# Design review of a minibinder against ribonuclease P protein

The starting design was an 89-residue minibinder that lay against the ribonuclease P protein component from Mycobacteriales, using two helices, a short strand and the adjoining loops.

Target sequence: MLPEPHRLRRRADFASTVRRGKRAARQDVVVHALADAKAESLVGDPGPRFGLVVSKAVGPAVIRHRVARRLRHICASLVDEVSEGSYVVIRALPGSATATSAELDRQLRSGLRKLDLLSVGRSG

Starting design: SPSLREAILASYSERLKDLSPKQQATFIDLMDTALEMLEEGEIFVQAGPGGPPGPAGFGREEIKSPEDLMEFMEFLFAIAKSEPAEDNQ

Co-folded model of the target and the binder:
């Protein structure tokens, strides 16, 4: 489960992340990320915040819970690698129902790297 | 519930006309998922802290007013609108 300071808290922040953020689609997930959440991030936030969306298109409730759990664990491992002050919304696609945790991890990292939010040099 | 579903669709009727059929279908899928999960007490979207241990996000204790629901629906609408239109037309 994602630690408290790394969860998106406000519903407006979810919508803003999707509307104003950048989008990277992968085989089994879509990543929306907003590196500069200006309205709320002018004060130094402690690290990134994540939100997860798993619809009925992924499968029955048992499958959706499993996918959500895997994504939460992967996000927890990403906390120290994603740019501070970032808001990230991850939407599971139907293929996530049969994807391995390793595949989902690779796709999330690939998406975040494409959006220039994965810390590989720290300086942009 | 069917009546809540109809109220939401009526509220979004004008804005849905601006979406492609694919985007509309995505919104409906997300809306129906969210409504089913709220009725069942399930977590559809995991949001940050703000309450006791357990699911964070848009659960029944998180949706207490029409304004809360509208914010949730705005998020789902934004997701649908972010989908590529079905064609490049």
């Amino acid at each position: 489960m994602l630690p408290e300071p790394h969860r998106l808290r406000r519903r407006a922040d979810f919508a803003s992340t999707v509307r104003r953020g950048k989008r990277a689609a992968r085989q089994d997930v879509v990543v929306h990320a907003l590196a500069d959440a200006k309205a709320e991030s002018l004060v130094g936030d402690p690290g990134p915040r994540f939100g997860l969306v798993v619809s009925k298109a992924v499968g029955p409730a048992v499958i959706r819970h499993r996918v959500a759990r895997r994504l939460r664990h992967i996000c927890a491992s990403l906390v120290d690698e994603v740019s501070e002050g970032s808001y990230v919304v991850i939407r599971a696609l139907p293929g996530s129902a049969t994807a391995t945790s390793a595949e989902l991890d690779r796709q999330l990292r690939s998406g975040l790297r494409k959006l220039d939010l994965l810390s590989v040099g720290r300086s942009g | 519930s069917p009546s809540l579903r109809e109220a939401i669709l009526a509220s979004y009727s004008e804005r849905l006309k601006d979406l492609s059929p694919k985007q509309q279908a995505t919104f409906i899928d997300l809306m129906d998922t969210a409504l089913e999960m709220l009725e069942e007490g399930e977590i559809f979207v995991q949001a940050g802290p703000g309450g006791p241990p357990g699911p964070a996000g848009f659960g029944r204790e998180e949706i207490k007013s029409p304004e809360d629901l509208m914010e949730f629906m705005e998020f789902l609408f934004a997701i649908a609108k972010s989908e590529p239109a079905e064609d490049n037309q």

The binder's second helix met target Ser55 and Lys56, and its strand paired with the backbone of target Leu52. Its third helix covered a hydrophobic patch around target Phe14, Val18 and Val53, flanked by salt bridges to target arginines. All structures and outcomes were computed, not measured, each effect coming from a comparison of predicted interfaces. Each mutant was made from, and judged against, the best design up to that point, called the working design.

1. The E42L and F75I mutant was assessed, and the predicted verdict was detrimental. Binder Leu42 still rested on target His65 but could not form the glutamate's hydrogen bond. In a shifted pose, binder Ile75 touched target Arg11, Phe14 and Ala15 but lost the ring's contacts with Val18, Val53 and Val89. Either loss could have mattered.

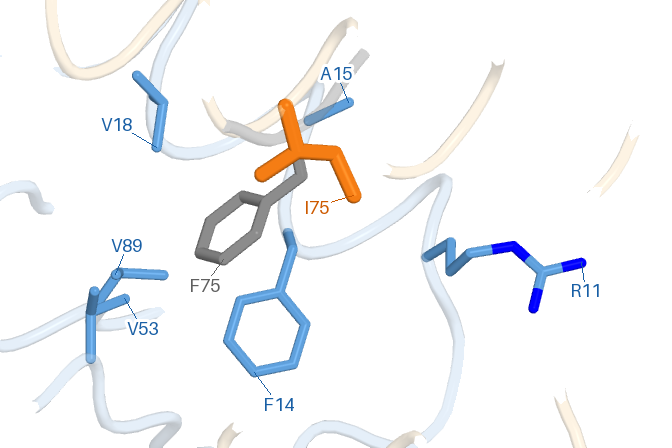
F75I is shown with the old side chain in gray, the new one in orange, and target Arg11, Phe14, Ala15, Val18, Val53 and Val89 in blue. These views use one predicted model apiece and draw its polar contacts as dashes; the text follows the consensus of the predictions, so the two can differ.

2. Following D29E and E71V, the target was predicted to be bound less well than by the working design. The longer acid at binder position 29 lost the hydrogen bond to target Ser55, and valine could not replace the salt bridge to target Arg11. The binder also adopted a different pose.

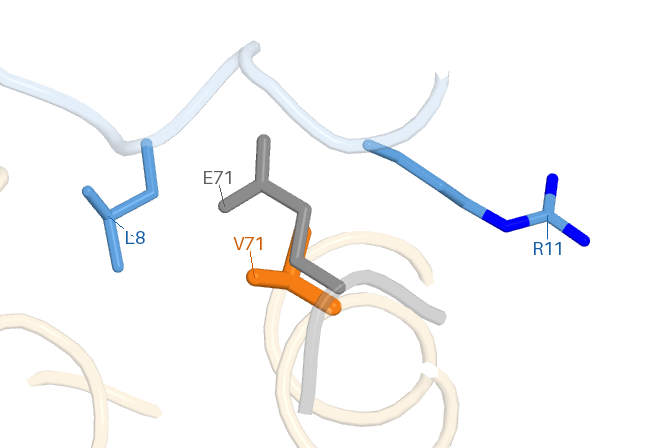
E71V is shown near target Leu8 and Arg11, with the old binder laid onto the new pose.

3. The Q46F and E83L mutant was severely impaired in predicted binding. Binder Gln46 had hydrogen-bonded to target Arg72 and paired with the Leu52 backbone, while binder Glu83 had formed salt bridges with target Arg23 and Arg91. The mutant could not be placed reliably, so blaming the loss of these polar side chains remained an inference.

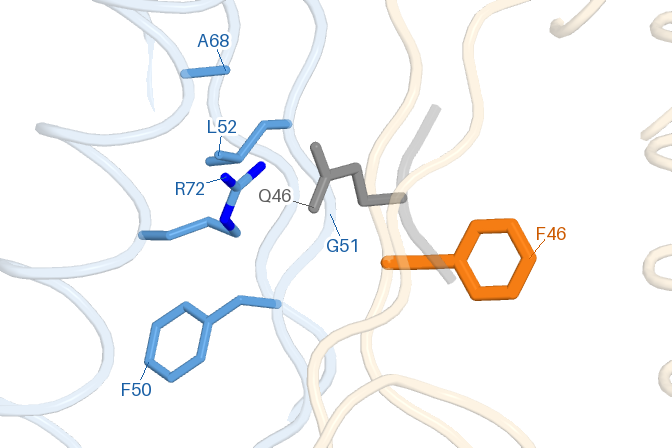
Q46F is shown with target Phe50, Gly51, Leu52, Ala68 and Arg72.

4. Modelling indicated that T33W with F75W greatly weakened the interface. Binder Thr33 had sat against target Ser55 and Lys56, and binder Phe75 on the hydrophobic patch. No dependable pose emerged, possibly because tryptophan was too bulky at one or both sites.

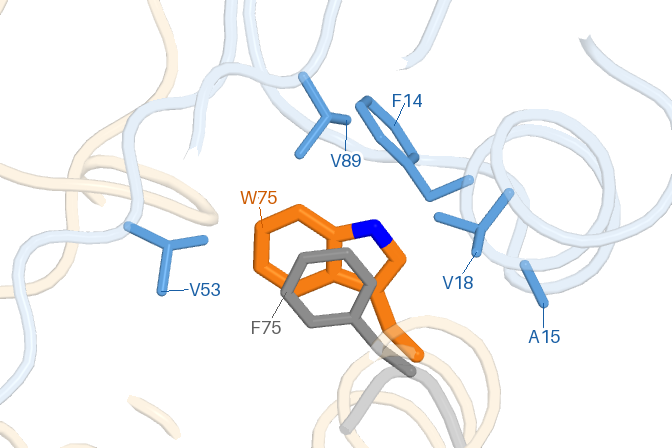
F75W is shown with target Phe14, Ala15, Val18, Val53 and Val89.

5. The computed outcome of F44L with G48H was no real change in binding, and neither mutation was kept. Binder Leu44 held on to target Val53 but lost Val54, while binder His48 only grazed target Arg49 and Phe50. As the pose shifted, binder Glu71 traded its salt bridge with target Arg11 for one with Arg9, which binder Asp68 also engaged. Gains and losses may have cancelled.

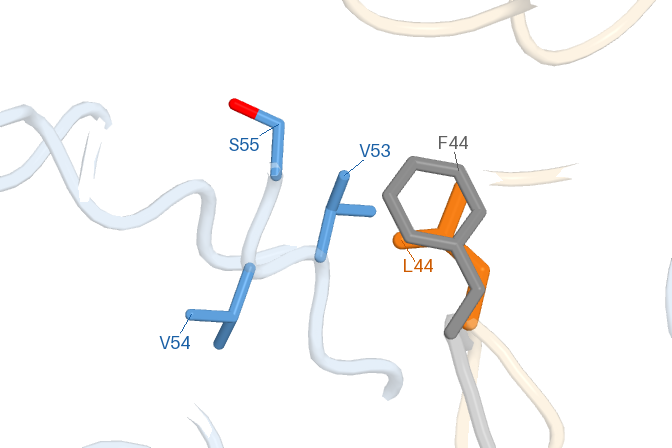
F44L is shown beside target Val53, Val54 and Ser55.

6. The pairing of Q46M and E83K was judged detrimental to predicted binding. Binder Met46 lay against target Phe50, Leu52, Arg72 and Cys75 without the glutamine's hydrogen bonds. Binder Lys83 made a backbone hydrogen bond to target Arg23, but the salt bridges there were gone, and the shifted pose also separated binder Glu74 from target Arg19. The new contacts apparently did not repay these losses.

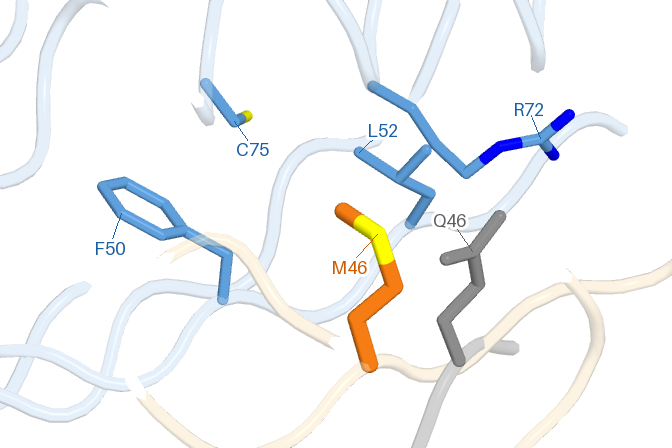
Q46M is shown with target Phe50, Leu52, Arg72 and Cys75, with the old binder superimposed on the new pose.

7. After T33L and F72E, the target was expected to be bound far more weakly. Leucine removed the hydroxyl at binder position 33, which had hydrogen-bonded to the backbone of target Lys56. Binder Phe72 had hardly met the target, so a charge there may instead have disturbed the binder's own packing. No trustworthy pose was available to distinguish these explanations.

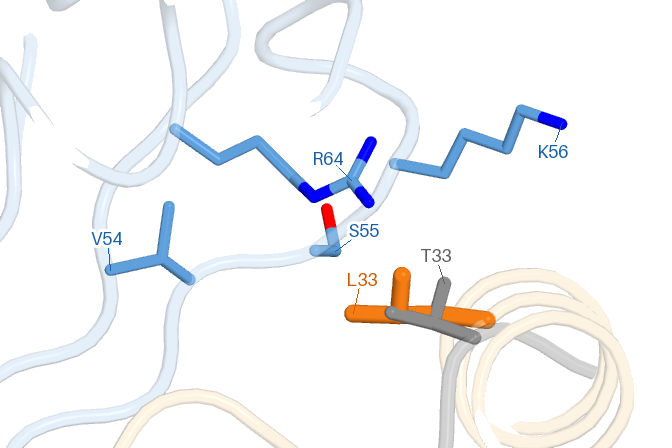
T33L is shown with target Val54, Ser55, Lys56 and Arg64.

8. In predicted binding, the A56S and F72Y mutant was improved, and it became the working design. Binder Ser56 brushed target Arg10, where alanine had made no lasting contact, and binder Tyr72 lost the phenylalanine's faint touch on target Arg11. These contacts did not explain the gain, and neither mutation was tested alone.

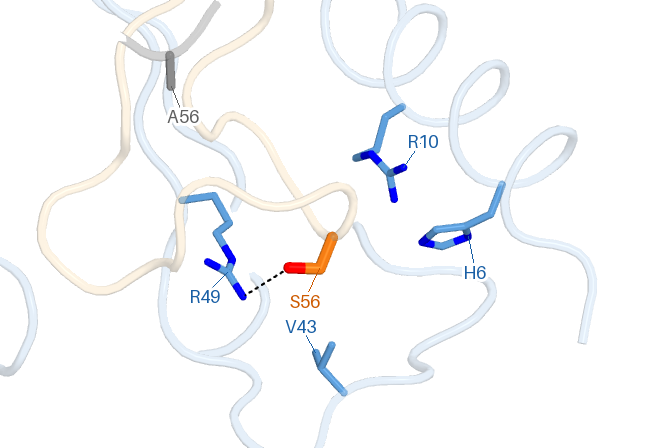
A56S is shown with target His6, Arg10, Val43 and Arg49, with the old binder laid onto the new pose.

9. The model suggested that E71R sharply weakened the interface. Binder Glu71 had lain against target Arg11 in a salt bridge, and arginine put a like charge there instead. The pose moved, and binder Val45 and Phe58 came away from target Phe14. Together with the earlier valine mutant, this pointed to a preference for an acid at position 71.

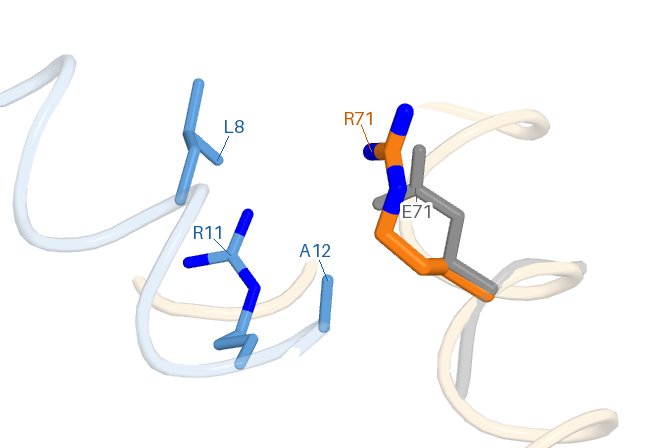
E71R is shown near target Leu8, Arg11 and Ala12.

10. The outcome of T33D was a large loss of predicted binding. Threonine had fitted against target Ser55 and Lys56 and bonded to the latter's backbone, whereas aspartate only skimmed that stretch. In the altered pose, binder Asp29 also lost its hydrogen bonds to target Ser55 and Ala57. Despite the nearby lysine, the site seemed to suit a small neutral hydroxyl better than a carboxylate.

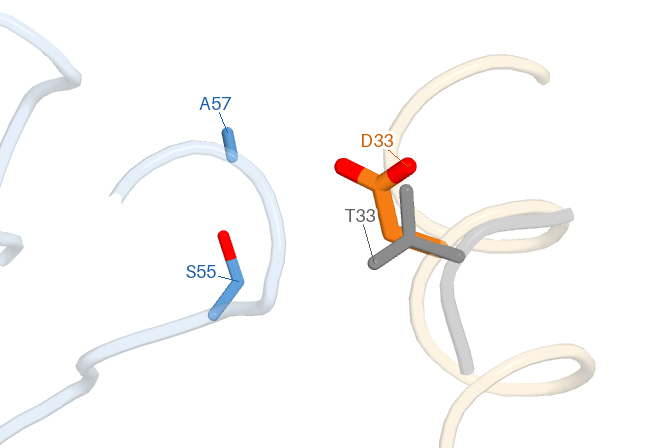
T33D is shown with target Ser55 and Ala57, with the old binder superimposed on the new pose.

11. For Q46I with I79L, the computed verdict was unfavorable. Binder Gln46 touched the target only lightly in this working design, and isoleucine did little more than graze target Phe14, Phe50 and Gly51. Binder Leu79 kept target Val18 and exchanged Arg91 for His32 and Val53. The pose shifted, and the contacts did not single out a cause.

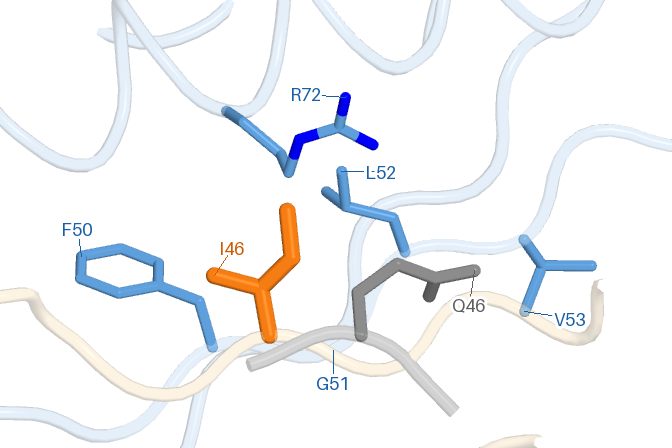
Q46I is shown with target Phe50, Gly51, Leu52, Val53 and Arg72.

12. Following I43P, the target was predicted to be bound better, and the mutation was carried forward. Neither side chain at binder position 43 made steady contact with the target. However, binder Phe44 gained a backbone hydrogen bond with target Val54, and binder Ala47 settled against target Arg7. Proline restricts the backbone and may have held the loop in a shape suited to strand pairing.

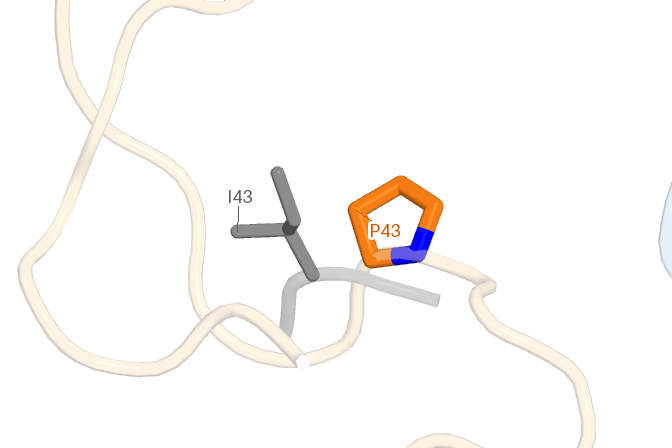
I43P is shown with the old binder laid onto the new pose and no target residue close enough to draw.

13. The A47D and P49D mutant was heavily impaired in modelled binding. Binder Asp47 lay against target Arg72 instead of Arg7. Binder Pro49 had nestled among target His6, Arg7, Cys75 and Ala76, whereas aspartate barely reached Met1 and Arg7. The pose shifted and backbone pairing with target Leu52 and Val54 was lost, which a new salt bridge from binder Glu61 to target Arg11 evidently did not offset.

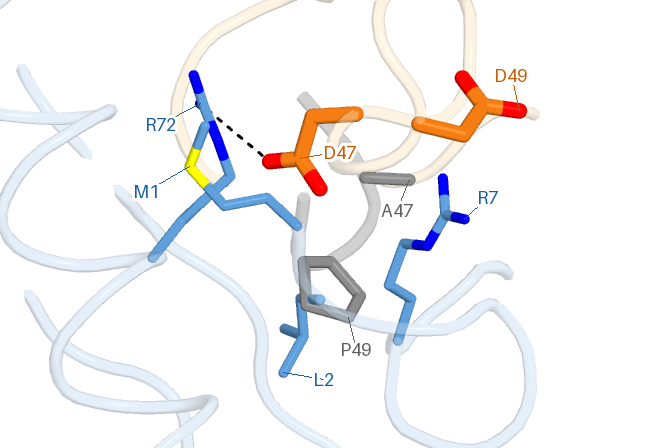
P49D and A47D are shown with target Met1, Leu2, Arg7 and Arg72, with the old binder superimposed on the new pose.

14. According to the model, T33Y with I79Y greatly weakened the interface. Binder Thr33 had rested on target Ser55 and Lys56, and binder Ile79 on target Val18 and Arg91. The mutant found no convincing placement, perhaps because an aromatic ring crowded one or both sites.

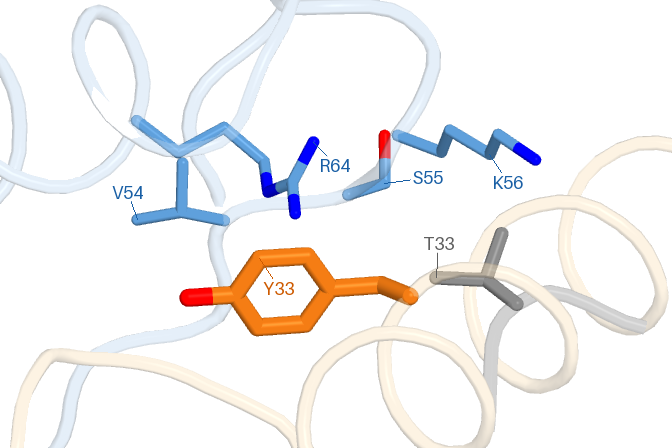
T33Y is shown with target Val54, Ser55, Lys56 and Arg64.

15. The result of G48E was a large drop in predicted binding. Binder Gly48 had made a backbone hydrogen bond with target Phe50, but glutamate held no stable contact. Binder Phe44 also parted from target Val54, and binder Glu42 lost its salt bridge with target Arg64. Histidine had been tolerated here alongside F44L, so the cause may have been the charge, or a backbone fit absent from that earlier design.

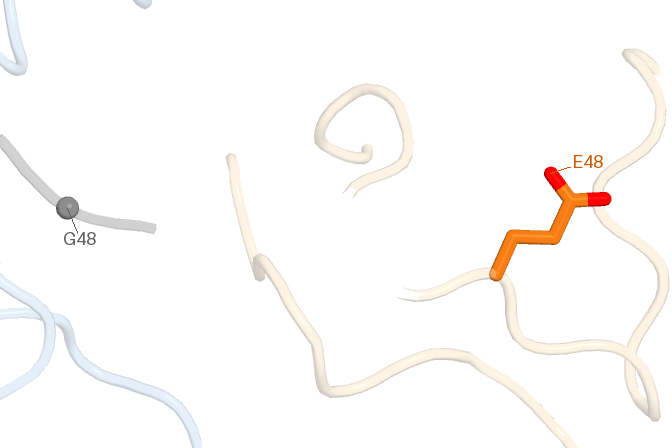
G48E is shown with the old binder laid onto the new pose and no target residue near enough to draw.

16. The T33S and I79L mutant was predicted to be beneficial and became the working design. Binder Ser33 hydrogen-bonded to the backbone of target Lys56, which threonine had no longer been doing. Binder Leu79 again touched target Val18, His32 and Val53. Binder Met37 gained contact with target Ser55 and Arg64, and binder Gly48 a backbone bond with target Arg7. Since I79L had also appeared in a poorer mutant, its own contribution remained uncertain.

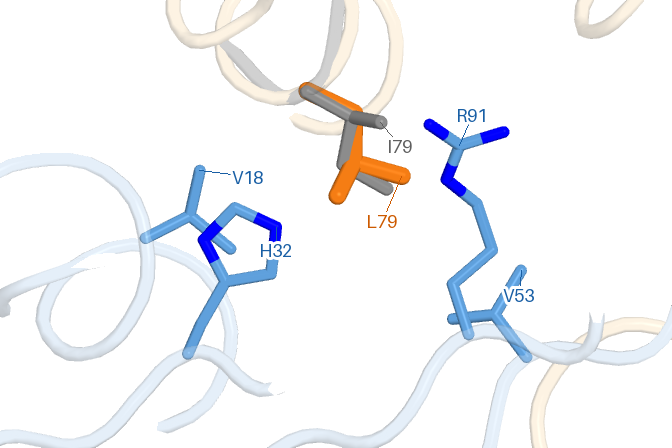
I79L is shown with target Val18, His32, Val53 and Arg91.

The best design overall thus carried T33S, I43P, A56S, F72Y and I79L. Its predicted binding was far better than that of the starting design, and its interface was modelled with confidence.

Final design: SPSLREAILASYSERLKDLSPKQQATFIDLMDSALEMLEEGEPFVQAGPGGPPGPSGFGREEIKSPEDLMEYMEFLFALAKSEPAEDNQ

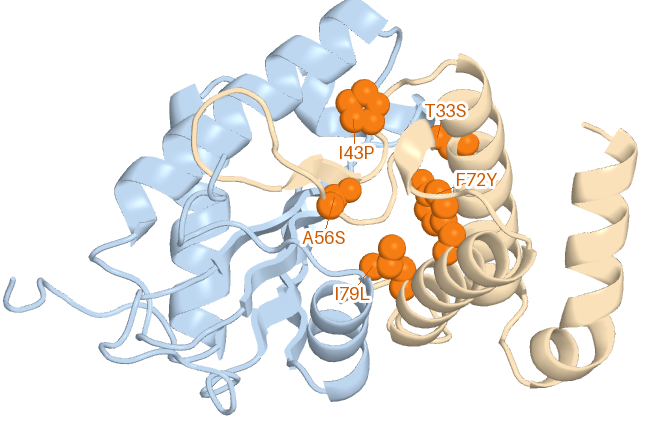
The whole final complex is shown with the target in pale blue, the binder in pale orange, and side chains that differ from the start as orange spheres.

The predictions favored a binder with a hydrophobic center and acidic edges. Binder Phe75, Ala78 and Leu79 covered the patch around target Phe14, Val18 and Val53. Binder Asp68 and Glu71 faced target Arg11, with Glu71 the best-supported acid, while binder Glu74 met target Arg19 and binder Glu83 met target Arg23 and Arg91. They also favored backbone pairing through binder Phe44, Gln46 and Gly48, with proline at positions 43 and 49, and a small hydroxyl side chain at position 33 against target Lys56.

The clearest things to avoid in the binder were a positive charge at 71 and acids at 33 or 48, so even this arginine-rich target did not reward negative charge everywhere. Paired mutations argued less directly against bulky residues at 33, hydrophobic replacements for Gln46, acids at 47, 49 or 72, tyrosine at 79, and replacing Phe75 or Glu83.